# Side-chain replacements in a minibinder for a MarR-type protein

The target is an HTH marR-type domain-containing protein from a Bacillota bacterium.

Target sequence: MNPNLKKEFVNLMFRLKKIRIAQLPGVNLHMGELFVMRKIAAHPFNSDANSEANVDMTDIQNSLCVTKPAVSQMFNALEKKGYISREIDPRDRRRFITNLTPAGEQITVAMKEHADKAITQTIARFGEENMTQLINLFNQFIDIIEDAQNEFLSAEAEGVDGIDKVEGAESHD

Starting binder sequence: DFIRELAHSLAYLLAQLFGLPREDIDELDRAFERAEREGTDEARREFRGQLDSIFNFAREMLR

Modelled complex:
Amino acid sequence: MNPNLKKEFVNLMFRLKKIRIAQLPGVNLHMGELFVMRKIAAHPFNSDANSEANVDMTDIQNSLCVTKPAVSQMFNALEKKGYISREIDPRDRRRFITNLTPAGEQITVAMKEHADKAITQTIARFGEENMTQLINLFNQFIDIIEDAQNEFLSAEAEGVDGIDKVEGAESHD
Amino acid sequence: DFIRELAHSLAYLLAQLFGLPREDIDELDRAFERAEREGTDEARREFRGQLDSIFNFAREMLR
């Protein structure tokens, strides 16, 4: 085995951590807030929808791995910043109809375009064939890591039989 | 840990590609450092939660 492969792989990880990409100017939103805005944009209010809420709070909680109060704080922050508006659903006073404001819509579009541009430009410069090969090799690498992890967990679940086999050599040493 | 280091680096790259604010990246870094330093199940669950959040965010942005 090439002894430098371990060092080269660690150095590659170090290089990834030094990457800096320009942020969108004037955006002061956390990842959770951006996720919420994206969900609101994907599920606009449908006035014909009987009893449907336009935002799924449980989906947000699970996707972001956060509590219900934390999601409520994100909604409150977005409303205070002027990116969403909420009004009581006249059909069910326990629910809110939530929409992006014009400012919220503009930022959501800008964020999606920024991400799309960065990824698309990188793939275009790297090459679609090269990117496909990278993805395939990365998947193969991840499969090996997953297999090794599963083998470790399976051996641990079966108990200590493997440990008891160790050190038939203790008589020599 | 090698696997956590790899996951951290990939999440960092995604966060940079999507232009996430520094505070979100710092939170990911802190969760990683805590998971490596303490090695507790709680610290590791916190780091996994940060990973899941970033990957779910990236998936939603690419829909």

All structures and binding outcomes here are computed predictions, not measurements.

## 1. Candidate E60->K

The E60->K variant is predicted to bind far less strongly than the starting design. E60, in the binder's third helix, lies against target F35, R38 and K39 and forms a salt bridge with K39. Lysine puts a positive charge beside two basic side chains, probably turning attraction into repulsion. The variant cannot be placed on the target with confidence, so its contacts are unknown, and the starting design is kept.

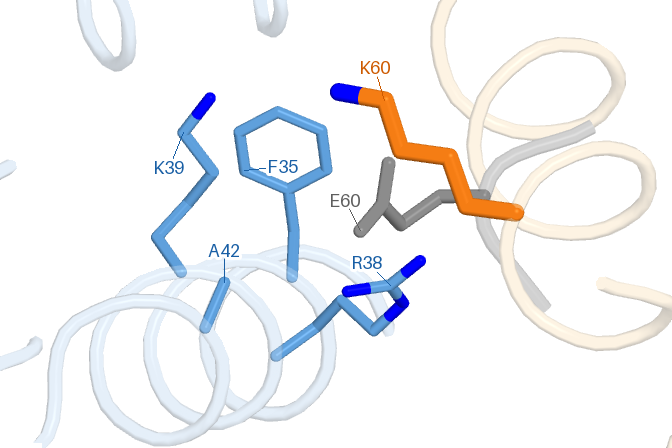
E60->K beside target F35, R38, K39 and A42, with the old side chain in gray, the new one in orange and target residues in blue. In every panel, a dashed line is a polar contact in that particular model; the discussion ignores those that don't recur across predictions.

## 2. Candidate S9->A/G49->N

In the computational screen, S9->A/G49->N is predicted to strengthen binding. In the binder's first helix, S9 rests against target M13 and L16; alanine keeps both and adds target K17. A methyl group plausibly suits this largely nonpolar patch better than a hydroxyl, and alanine favors helices. In the third helix, N49 settles against target C65, which glycine only grazed. Either replacement could account for the gain, and both are carried forward.

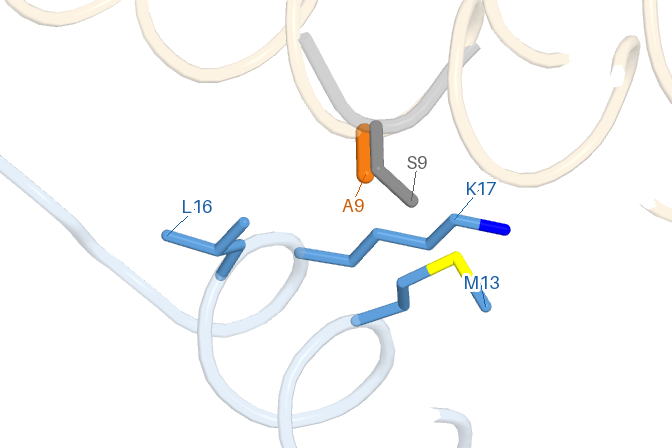
S9->A with target M13, L16 and K17.

## 3. Candidate N49->F

With N49->F, the design is modelled as a looser binder than the best design so far. Phenylalanine meets target C65 just as asparagine does and finds no new partner. A large hydrophobic ring may have little to gain here, although the contacts do not explain the decline. N49 stays.

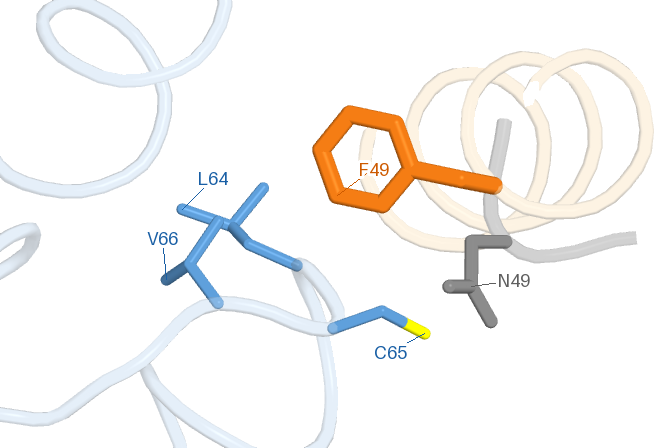
N49->F with target L64, C65 and V66.

## 4. Candidate E5->D/F57->Y

Checked in silico, E5->D/F57->Y looks like a wash. The shorter acid at binder position 5 preserves both the salt bridge to target K17 and the contact with target M13. In the third helix, Y57 still lies against target M31, L34 and F35, though it loses phenylalanine's contact with target M111. Keeping the charge and the aromatic ring seems to preserve what matters. Neither replacement is adopted.

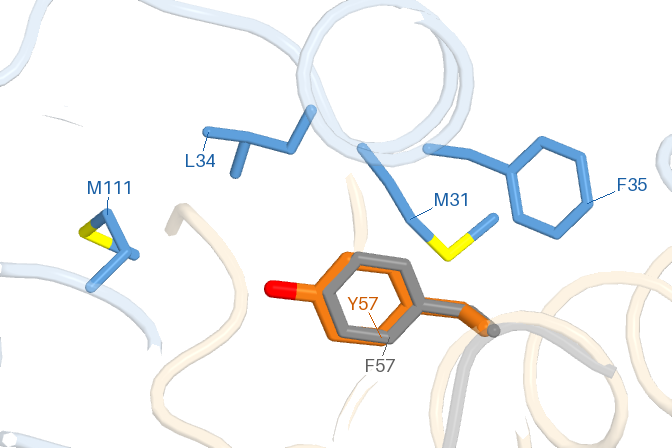
F57->Y with target M31, L34, F35 and M111.

## 5. Candidate E60->Y/R63->Y

The E60->Y/R63->Y variant is expected to bind less strongly than the best design so far. Y60 touches target F35 and K39 but gives up the salt bridge and the contacts with target R38. At the binder's C-terminus, Y63 removes a positive charge near K39, yet it loses the backbone hydrogen bond to R38 and makes no lasting contact. The lost polar interactions probably outweigh any relief from repulsion, and the pair is dropped.

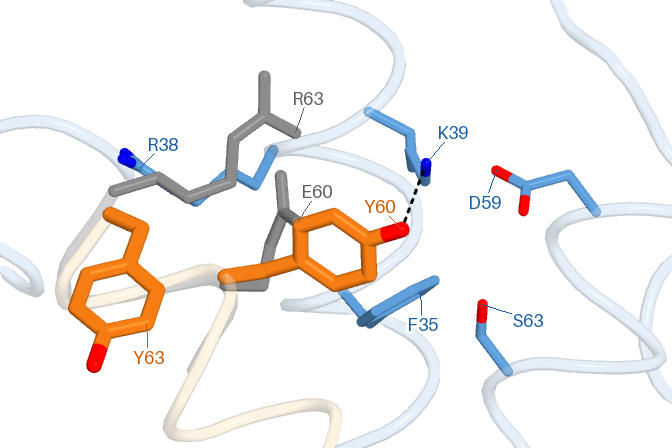
E60->Y/R63->Y with target F35, R38, K39, D59 and S63.

## 6. Candidate L17->A/R22->Q

The L17->A/R22->Q variant is predicted to bind about as strongly as the best design so far. Near the end of the binder's first helix, L17 leans on target I21, whereas alanine only skims target I21 and A115. In the second helix, position 22 merely brushes target Q23 as either residue. Neither original side chain appears essential, unless opposing effects cancel. The design is left unchanged.

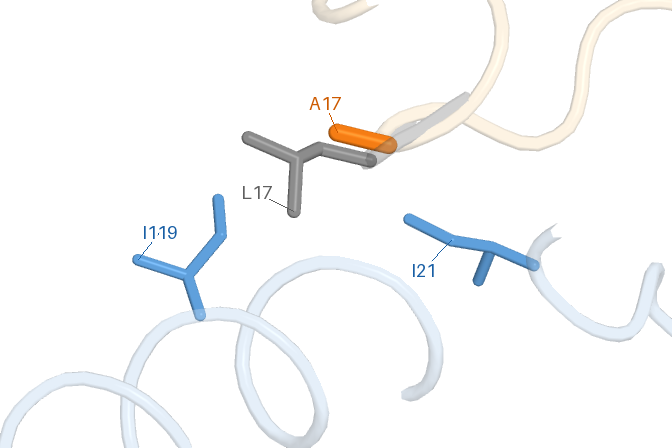
L17->A with target I21 and I119.

## 7. Candidate S53->Q/E60->M

The screen predicts that S53->Q/E60->M weakens binding. In the binder's third helix, Q53 keeps serine's hydrogen bond to the backbone of target L64 and also reaches target M31. M60 still touches target F35 and R38 but cannot form a salt bridge with target K39, and the backbone hydrogen bonds from binder positions 60 and 63 to R38 disappear. Losing the acid is the likelier cause, given candidates 1 and 5, but Q53 is not tested alone. Both replacements are discarded.

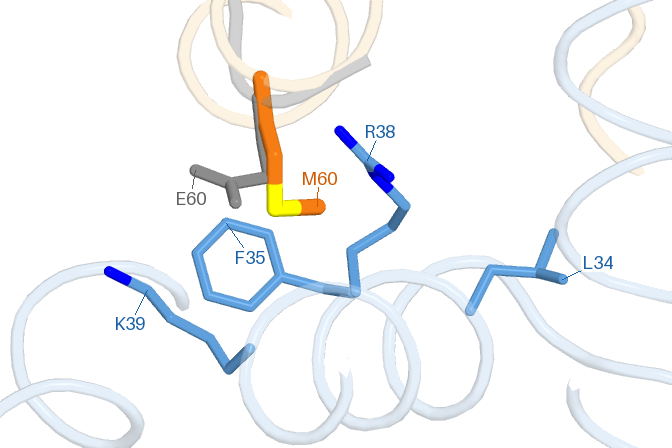
E60->M with target L34, F35, R38 and K39.

## 8. Candidate Y12->R/M61->F

With Y12->R/M61->F, the design is computed to be about as tight a binder as the best design so far. In the binder's first helix, Y12 covers target L16 and K17 and hydrogen bonds to target R20 and the backbones of K17 and I19. Arginine keeps only the bond to K17. In the third helix, F61 retains methionine's contacts with target R38, M111 and K112 and adds L34, but loses a backbone hydrogen bond to K112. Gains and losses may balance, and neither replacement is kept.

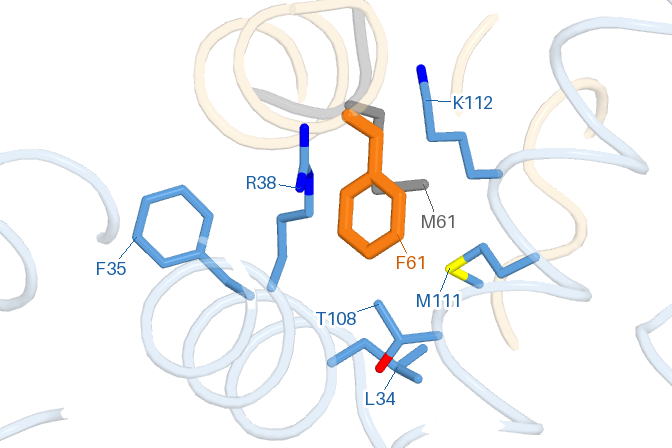
M61->F with target L34, F35, R38, T108, M111 and K112.

## 9. Candidate N49->G/D52->E/M61->F

In silico, N49->G/D52->E/M61->F looks like neither an upgrade nor a downgrade. Glycine at binder position 49 draws back from target C65, and E52, like aspartate, only grazes target S63 and C65. F61 again adds target L34, this time keeping its backbone hydrogen bond to target K112. Position 61 thus appears to accept a ring, without evidence that it prefers one. The best design so far stands.

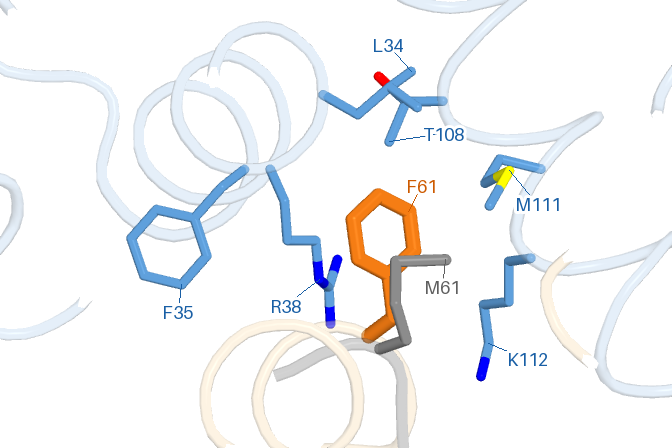
M61->F with target L34, F35, R38, T108, M111 and K112.

## 10. Candidate F18->V/D52->Q

The F18->V/D52->Q variant is expected to bind more strongly than the best design so far. At the end of the binder's first helix, F18 presses against target A115 and I119, which valine hardly reaches. Binder L17 and L62 now meet I119 instead, so the smaller residue may let its neighbors close in. Q52 gains a hydrogen bond to the backbone of target N62 and firmer contact with target C65. Its amide can donate such a bond, which the carboxylates of aspartate and glutamate cannot. The two effects are not separated, and both replacements are carried forward.

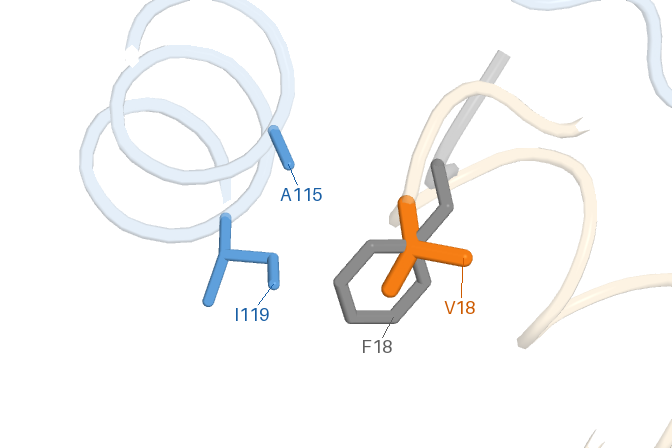
F18->V with target A115 and I119.

## 11. Candidate L10->S/N56->K

The L10->S/N56->K variant is predicted to bind less strongly than the best design so far. L10, in the binder's first helix, makes a hydrophobic contact with target F138 that the small, polar serine cannot maintain. In the third helix, K56 stays against target S63 but lacks asparagine's hydrogen bond to its backbone. Either loss could explain the result, and the pair is set aside.

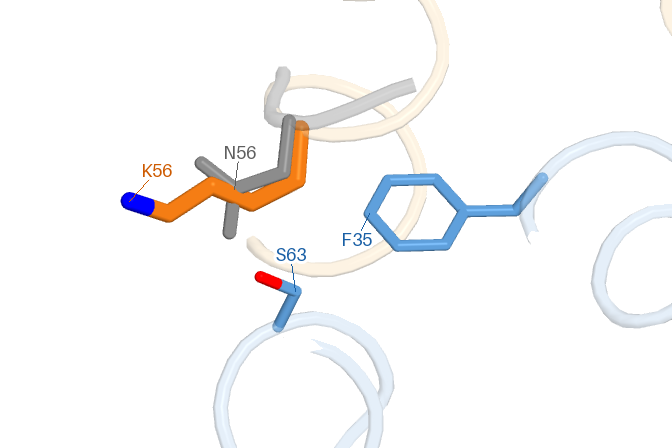
N56->K with target F35 and S63.

## 12. Candidate N49->L/E60->R

In the screen, N49->L/E60->R is predicted to weaken binding greatly. Binder L49 touches target C65 as asparagine does. R60 keeps contact with target F35, R38 and K39 and even forms a salt bridge with target D59, but it trades the salt bridge to K39 for a nearby like charge. The resemblance to candidate 1 points to charge reversal as the main cause, though L49 may contribute. Neither replacement is retained.

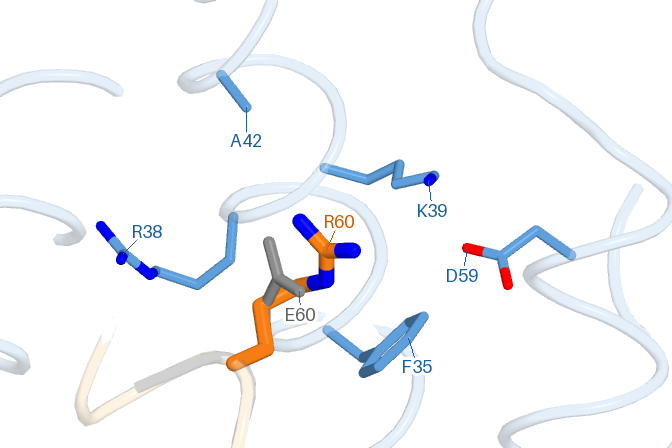
E60->R with target F35, R38, K39, A42 and D59.

## 13. Candidate I3->Y/S53->A/N56->S

With I3->Y/S53->A/N56->S, the design is modelled as a tighter binder than the best design so far. Near the binder's N-terminus, Y3 takes over isoleucine's contact with target I145. A53 stays against target L64 but loses the hydrogen bond to its backbone, which is apparently dispensable. S56 reproduces asparagine's hydrogen bond to the backbone of target S63 with a shorter side chain. Small residues may let the third helix sit more comfortably, but the contacts neither explain the gain nor single out a replacement. All three are carried forward.

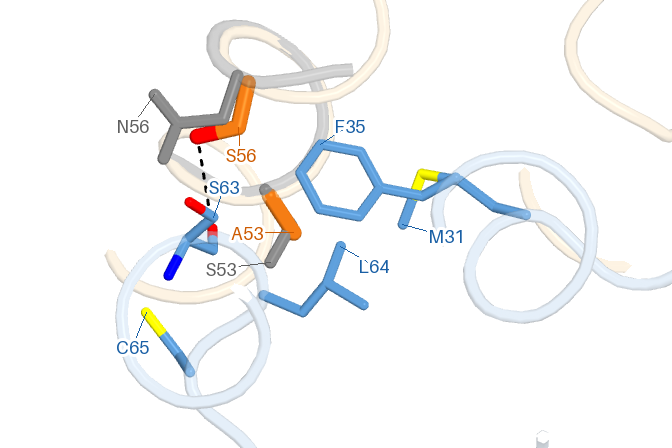
S53->A/N56->S with target M31, F35, S63, L64 and C65.

## 14. Candidate L20->V/Q52->R/S56->G

Checked in silico, L20->V/Q52->R/S56->G looks about even with the best design so far. In the loop after the binder's first helix, V20 keeps leucine's contact with target M31 but loses a backbone hydrogen bond to target Q23. Neighboring binder P21 now also meets M31. R52 stays beside target C65 without the hydrogen bond to target N62, while G56 lets go of target S63 and only brushes target F35. Gains and losses may offset each other, and the set is not adopted.

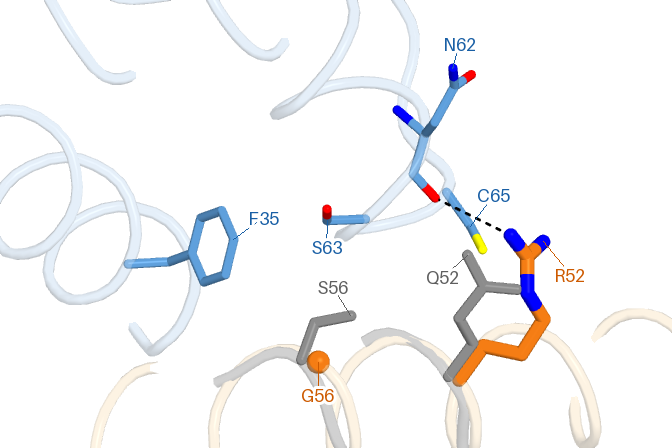
Q52->R/S56->G with target F35, N62, S63 and C65.

## 15. Candidate L17->M/R22->S/F57->Y

The L17->M/R22->S/F57->Y variant is expected to bind about as strongly as the best design so far. Binder M17 keeps target I21 and I119 and extends to T122. S22 removes a positive charge near target R20 but loses a backbone hydrogen bond to target Q23. Y57 meets target M31, L34 and F35, as phenylalanine does. Together with candidates 4 and 6, this suggests some latitude at all three positions. The design remains as it is.

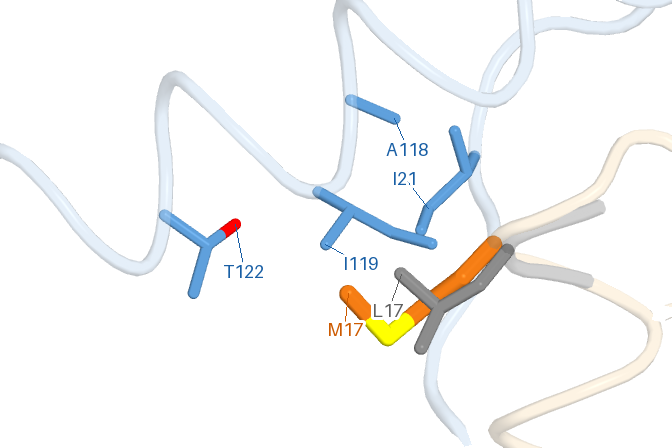
L17->M with target I21, A118, I119 and T122.

## 16. Candidate L20->V

The L20->V variant is predicted to bind more strongly than the best design so far. Valine keeps both the contact with target M31 and the backbone hydrogen bond to target Q23. As in candidate 14, binder P21 gains contact with M31, binder Q16 hydrogen bonds to the backbone of target I19, and the backbone of binder M61 bonds to target K112. Binder Y12 loses its own bond to I19. The shorter side chain may let the loop settle closer, and it is kept. Since V20 helps alone, Q52->R/S56->G probably cancels its benefit in candidate 14.

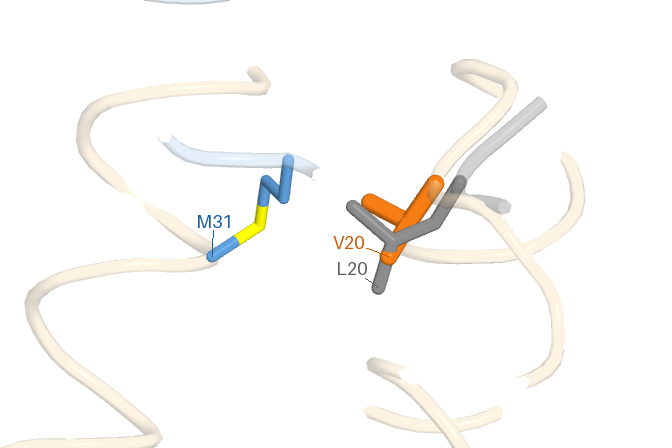
L20->V with target M31.

## The resulting design

Candidate 16 is the best overall, carrying I3->Y/S9->A/F18->V/L20->V/G49->N/D52->Q/S53->A/N56->S. It is predicted to bind far more strongly than the starting design, with a confidently modelled interface.

Final binder sequence: DFYRELAHALAYLLAQLVGVPREDIDELDRAFERAEREGTDEARREFRNQLQAIFSFAREMLR

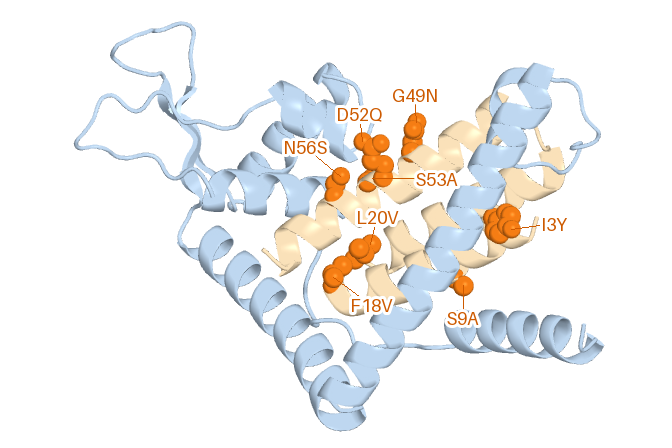
The whole final complex, with the target in pale blue, the binder in pale orange and side chains that differ from the start as orange spheres.

## What this target wants from a binder

The predictions most clearly favor glutamate at binder position 60, paired with target K39. Every candidate that replaces it fares worse, and those with lysine or arginine fare far worse.

Along the binder's first helix, the models favor nonpolar or aromatic residues at positions 2, 3, 6 and 10, facing target F9, M13, F138, F141 and I145, with alanine at 9 and an acid at 5 for target K17. Binder Y12 and Q16 supply hydrogen bonds to the target backbone, though Y12 appears replaceable. Target M31 is met by binder V20, P21, D24, I54 and an aromatic ring at 57, while methionine or phenylalanine at 61 covers target M111 and K112. Valine is favored over leucine at 20, and also features at 18 in an improved pair.

Along target N62 to C65, the predictions favor glutamine at binder position 52 and serine at 56 for backbone hydrogen bonds, with alanine at 53, although these are tested only in combinations. Besides losing the acid at 60, the changes to avoid are phenylalanine at 49 and, less certainly, serine at 10 or the loss of the hydrogen bonds from 52 and 56.